# Fitting a nanobody to an ArnR1-like winged helix domain

A protein surface that mixes acidic, basic and oily side chains poses an awkward chemical problem. A binder has to cover nonpolar groups while supplying partners for any polar groups it takes out of water. The target here, an ArnR1-like winged helix-turn-helix domain-containing protein from unclassified Euryarchaeota, offered such a mixture.

Target sequence, possibly one domain of the protein: MPPRFQSYRQWAEEVAPQLHAALSGEREISPQLPRTEAWLALCLFFGDSPLPLRDVIQMADGIEHAVPNPEEIAWGFLRLRTRGWLVEQEDRYGLTREGRRVIESVVGEGTVLDRMERLEVWTLAHPPPSDE

Starting nanobody (VHH): QVQLQESGGGLVQAGGSLRLSCAASGNTLSIKAMGWYRQAPGKEREFVASINRYGFLFYADSVKGRFTISRDNAKNTVYLQMNSLKPEDTAVYYCAVGRGYGGSEAEYYDYWGQGTQVTVSS

Computed backbone of the complex, before any changes:
Amino acid sequence: MPPRFQSYRQWAEEVAPQLHAALSGEREISPQLPRTEAWLALCLFFGDSPLPLRDVIQMADGIEHAVPNPEEIAWGFLRLRTRGWLVEQEDRYGLTREGRRVIESVVGEGTVLDRMERLEVWTLAHPPPSDE
Amino acid sequence: QVQLQESGGGLVQAGGSLRLSCAASGNTLSIKAMGWYRQAPGKEREFVASINRYGFLFYADSVKGRFTISRDNAKNTVYLQMNSLKPEDTAVYYCAVGRGYGGSEAEYYDYWGQGTQVTVSS
């Protein structure tokens, strides 16, 4: 399925079941995806407030010129939730106050690319806490 | 309070273009997002486009590629350039601004304009 050229609303509907399943269950955190976590975190940071999934996907496309696939959405959000940074309000997603504060301190000023790189580096160095 | 002044509506043939403007005045320091909604007769109001304080753009699927939103922060003014207009774009277009953080959800917009009519003839 070529996600880039379809409606953001339709793509959100296609990926939402996997996201909802991931967030409703207990799963081990994927060791992959510090860049994907950073990507989604930056989307929520630039959104300022909880956004419906379709708006998160549109933001993600704006940052990386690609839409996140179902696994990226599910694992990225799960990592953010594990940090205690994910606000979930029905089908809207945002950052907690603590998550926003940390991200703001890490991304600094500069281009979107500069901010993305800093957040990715930080995310690699600071994995979410393990279970237990 | 924030006051909104819309302009640029009118009658245009299909395939034509219009540019809407909306200037915000009053207590504008709290404005984080500016955007446009529209409502055709007998239909619910629908999101068209918005721009947040970081400059990120949001568009309804039905207008993406044809409409361009922009803002002038110094003038607290948002613009909607509407190209390749179709009869189904006929609606009252409302400017909206808010302390909410942008995106397509109407609840994030605290102040609404009176609307400007756009009519696209075939």

All structures and binding outcomes here are computed predictions, with no experimental affinity data behind them. Residues are numbered sequentially along each chain, without an antibody numbering scheme. Each round mutated the reference, meaning the best design so far. The first reference was the starting nanobody, which could not be placed reliably on the target.

## The binder's CDR2 and CDR3 loops

Round 1 made the CDR2 mutation F58→S, and in simulations of the complex the variant was predicted to bind less favorably than the reference. Serine replaced a large hydrophobic ring with a small polar group. Neither design had a dependable binding geometry, so contacts could not explain the difference, and F58 stayed.

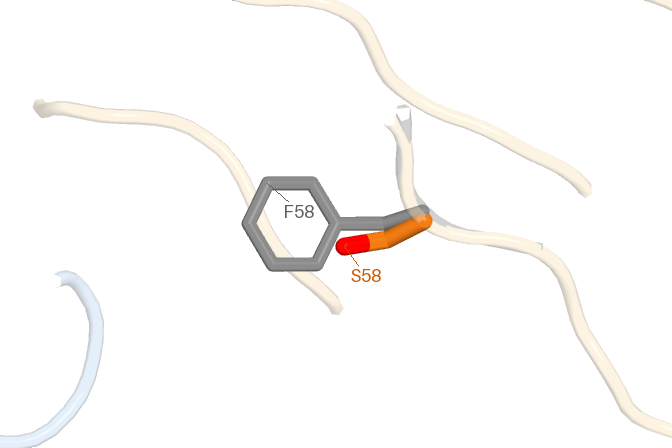
F58→S, with the old binder laid onto the new pose and no target residue near enough to draw; close-ups show the old side chain in gray, the new one in orange and target residues in blue. Throughout, dashed lines are the polar contacts of just the one model drawn; the text follows the consensus of the predictions, so the two can differ.

In round 2, Y54→H + G103→K produced looser predicted binding than the reference. The pair put a smaller ring in CDR2 and a positive charge in CDR3. Placement remained uncertain, neither mutation could be blamed individually, and both were dropped.

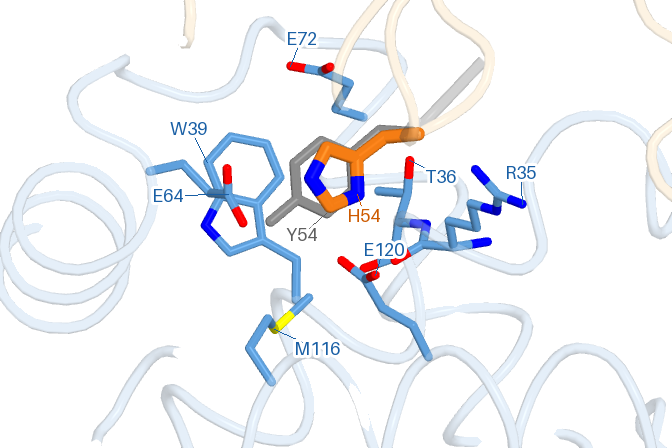
Y54→H, with the old binder laid onto the new pose, among target residues including W39, E64 and E72.

Round 3 combined Y59→N + Y101→H, which outperformed the reference in the predictions. A defined interface now appeared. In CDR2, N59 hydrogen-bonded to target Q58 and made a backbone hydrogen bond with target R54. In CDR3, H101 rested against target D48 and hydrogen-bonded to it. Smaller polar side chains may have suited these polar neighbors better than tyrosines, though the credit could not be divided. Both mutations were carried forward.

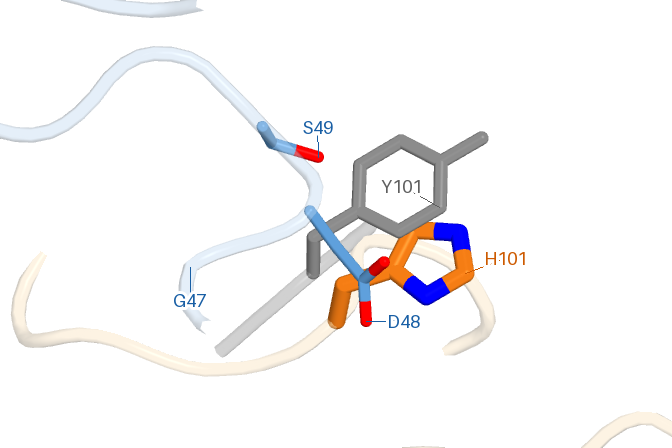
Y101→H beside target G47, D48 and S49.

## CDR3 and the target stretch from D48 to D55

The predicted verdict on S104→K, in round 4, was a large setback. Binder S104 had made both a side-chain and a backbone hydrogen bond with target D55, whereas the lysine variant had no reliable placement. Lysine might seem a natural partner for aspartate, but its long chain probably could not reproduce serine's short-range geometry. S104 was retained.

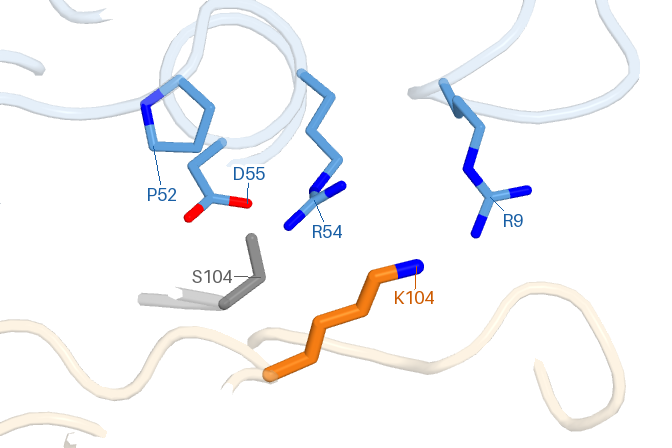
S104→K near target R9, P52, R54 and D55.

In round 5, the H101→K variant was computed to bind more favorably than the reference. Histidine's contact and hydrogen bond with target D48 gave way to lysine lying against target S49. A flexible, positive side chain may have suited this acidic loop, although it formed no salt bridge and the contacts alone did not explain the gain. K101 joined the reference.

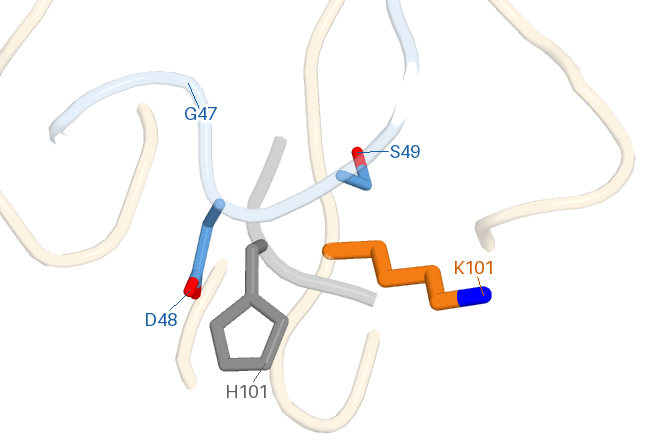
H101→K alongside target G47, D48 and S49.

Round 6 tested G103→H, which gave weaker computed binding. The CDR3 glycine had only grazed target L51 and D55, yet with histidine the docking became uncertain. Glycine can sit where a side chain would not fit and can adopt unusual backbone angles, either of which may have mattered. It stayed.

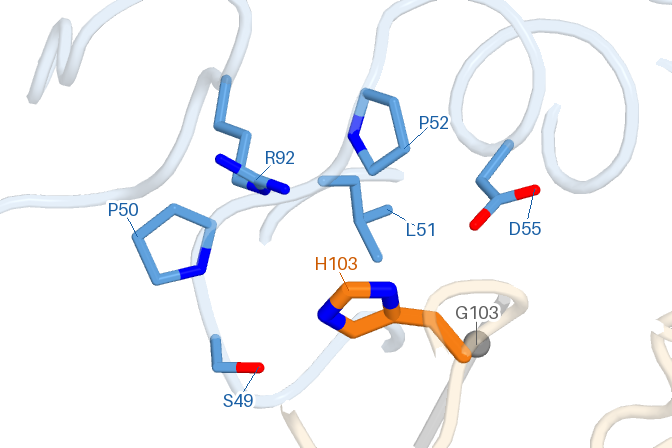
G103→H with target residues including P50, L51, P52 and D55.

## Binder positions 58 and 101

F58→Y, in round 7, fell far short of the reference in the predictions. The binder's phenylalanine had lain against target L51, D55 and M59, and the tyrosine variant could not be positioned with confidence. The only addition was a hydroxyl, which may have crowded this partly oily patch or been buried without a partner. F58 remained.

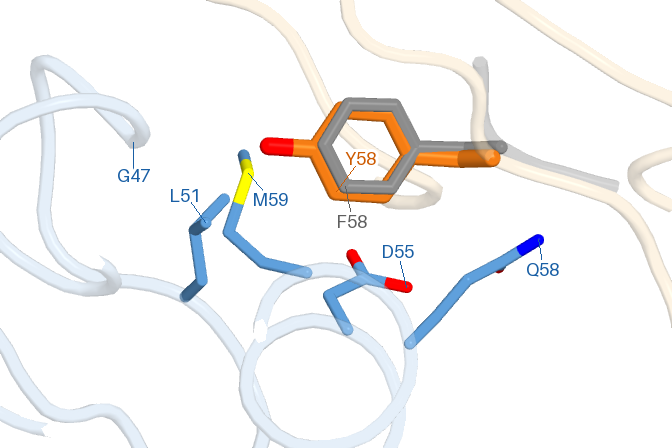
F58→Y near target L51, D55, Q58 and M59.

Round 8, K101→F, was computed to be a major setback. Lysine's contact with target S49 was replaced by no dependable arrangement at all. Since histidine had been accommodated here, a ring alone was unlikely to be the problem. More plausibly, a wholly nonpolar side chain was a poor match for the polar loop. K101 was kept.

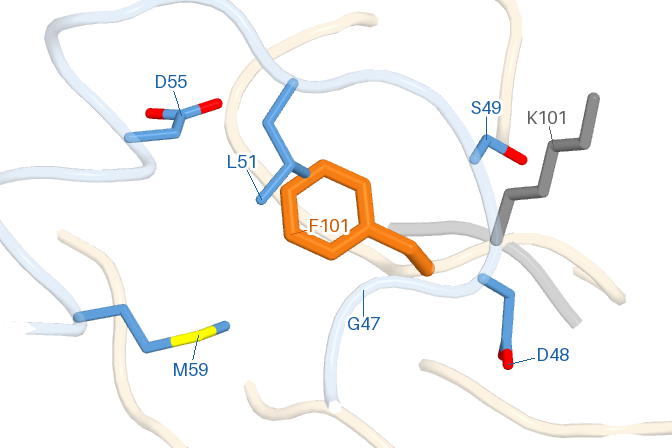
K101→F with target residues including G47, D48 and S49.

## CDR2 around target F46 and D48

In round 9, the R53→K variant was predicted to bind less favorably than the reference. Binder R53 had formed a salt bridge with target D48, and the lysine variant lacked a well-defined pose. Charge was conserved, which suggested that arginine's reach or its ability to donate several hydrogen bonds mattered. The mutation was discarded.

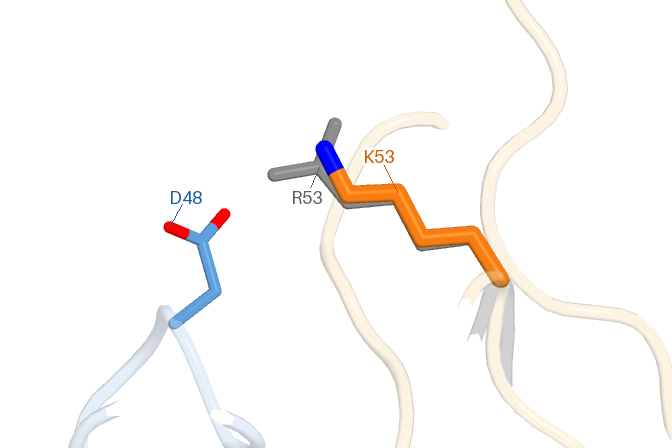
R53→K next to target D48.

Y54→V, in round 10, produced much looser predicted binding. The binder's tyrosine had nestled against target F46 and D48, while the valine variant found no settled position. Short, branched valine probably could not span the same surface, and it offered neither a ring nor a hydroxyl. Y54 stayed.

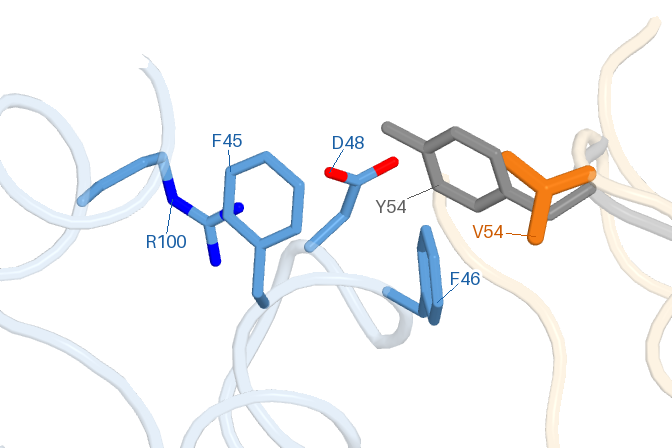
Y54→V among target F45, F46, D48 and R100.

Round 11 introduced N52→V, which greatly underperformed the reference in the calculations. Binder N52 had hydrogen-bonded to the backbone of target F46, and the variant's placement was unreliable. Valine's side chain cannot make that bond, so it likely left a backbone group unsatisfied. N52 was retained.

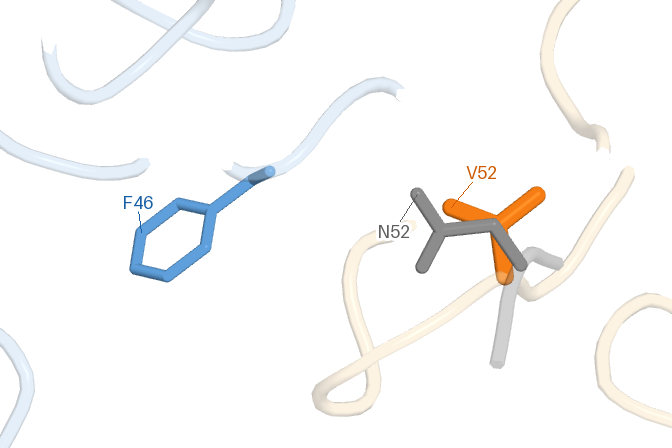
N52→V beside target F46.

## CDR3 and CDR2 along the target's S49 loop and M59 helix

For G100→F, in round 12, the prediction was an improvement. The CDR3 glycine had brushed target D48, and phenylalanine merely brushed target S49. The larger changes lay elsewhere. Binder K32 gained close contact and a salt bridge with D48, and binder G102 gained a backbone hydrogen bond to S49, while binder E105 lost its snug contact with target R92. The benefit therefore seemed indirect, perhaps from a reshaped loop. F100 was carried forward.

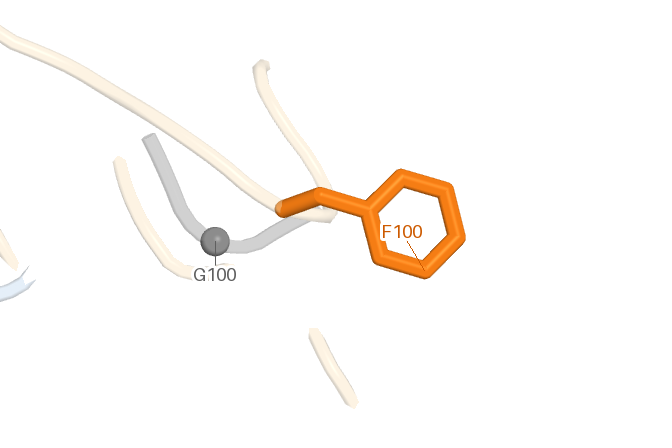
G100→F, with the old binder laid onto the new pose and no target residue within drawing range.

The F58→H variant of round 13 was expected from simulation to bind far less favorably than the reference. Phenylalanine's contacts with target L51, D55 and M59 gave way to an uncertain pose. Histidine is smaller, so excess bulk was an unlikely cause. As with tyrosine, added polarity offered a plausible explanation, and the reference stood.

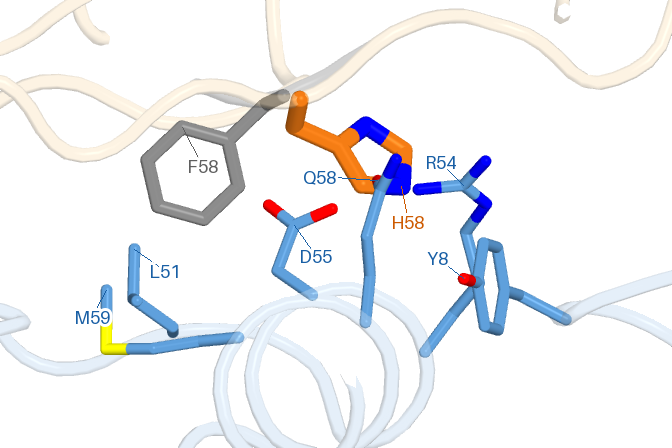
F58→H, with the variant laid onto the earlier design's pose, near target residues including L51, D55 and M59.

In round 14, G103→Y gave much weaker modelled binding. Glycine's light touch on target L51 and D55 again gave way to unreliable docking. Together with the histidine result, this suggested that the position had little room or needed glycine's flexibility. G103 stayed.

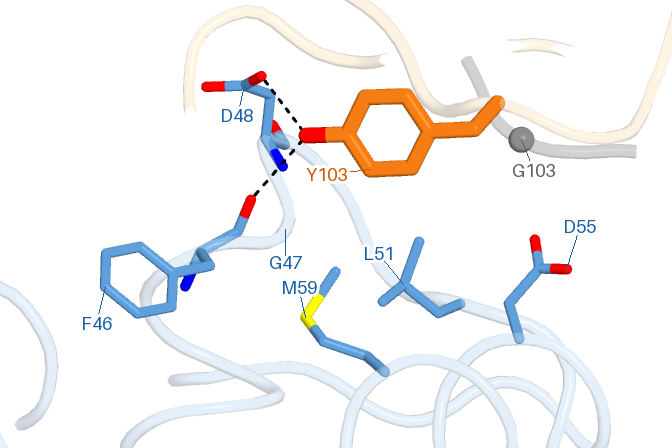
G103→Y with target residues including F46, L51, D55 and M59.

Round 15 made F58→L, which was predicted to outperform the reference. Leucine kept the contacts with target D55 and M59 and exchanged L51 for Q58. Binder E105 settled against target R92 again. On the other hand, binder K32 and F56 lost close contact with target D48 and I63, respectively, and binder R53 approached the like-charged target R100. Leucine, unlike serine, tyrosine or histidine, kept the position nonpolar, and its shape may have fitted the helix better than a flat ring. It was adopted.

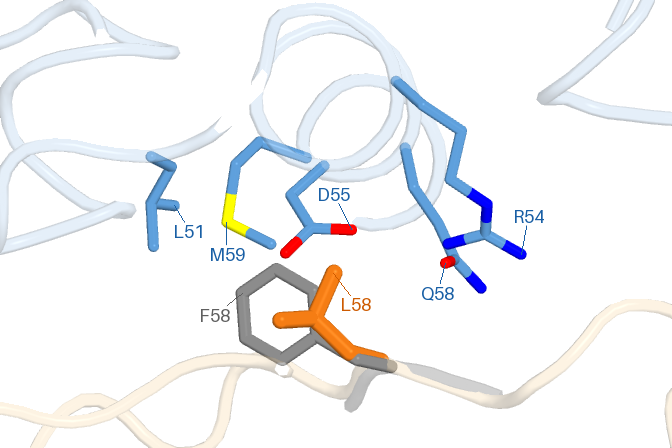
F58→L among target L51, R54, D55, Q58 and M59.

## The whole interface

The best design overall carried F58→L + Y59→N + G100→F + Y101→K. It was predicted to bind far better than the starting nanobody, with a confidently modelled interface.

Final sequence: QVQLQESGGGLVQAGGSLRLSCAASGNTLSIKAMGWYRQAPGKEREFVASINRYGFLLNADSVKGRFTISRDNAKNTVYLQMNSLKPEDTAVYYCAVGRFKGGSEAEYYDYWGQGTQVTVSS

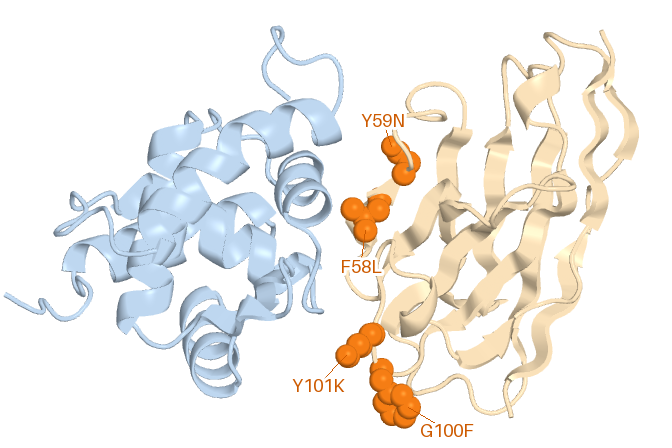
The final complex, with the target in pale blue, the binder in pale orange and side chains that differ from the start as orange spheres.

In CDR2, the predictions favored a hydrogen-bonding asparagine at 52 for the target's F46 backbone and arginine at 53 for target D48. They also favored tyrosine at 54, lying against target F45, F46 and D48 and hydrogen-bonding to R100. Position 58 did best with nonpolar leucine beside target M59. N59 supplied hydrogen bonds to target R54 and Q58, though it was never tested alone.

In CDR3, the predictions favored phenylalanine at 100, apparently for indirect reasons, and lysine at 101 beside target S49. Glycine was preferred at 103, and serine at 104 for target D55.

Other modelled contacts went untested by mutation. Binder F56 covered target F46, M59 and G62, while binder Y108 met target S49 and P50. Binder E105 and E107 formed salt bridges with target R92, and framework D61 formed one with target R54.

The predictions argued against polar side chains at binder position 58, a nonpolar ring at 101, bulk at 103 and valine at 52 or 54. They also disfavored lysine at 53 or 104, where a complementary charge was apparently no substitute for a side chain of the right shape.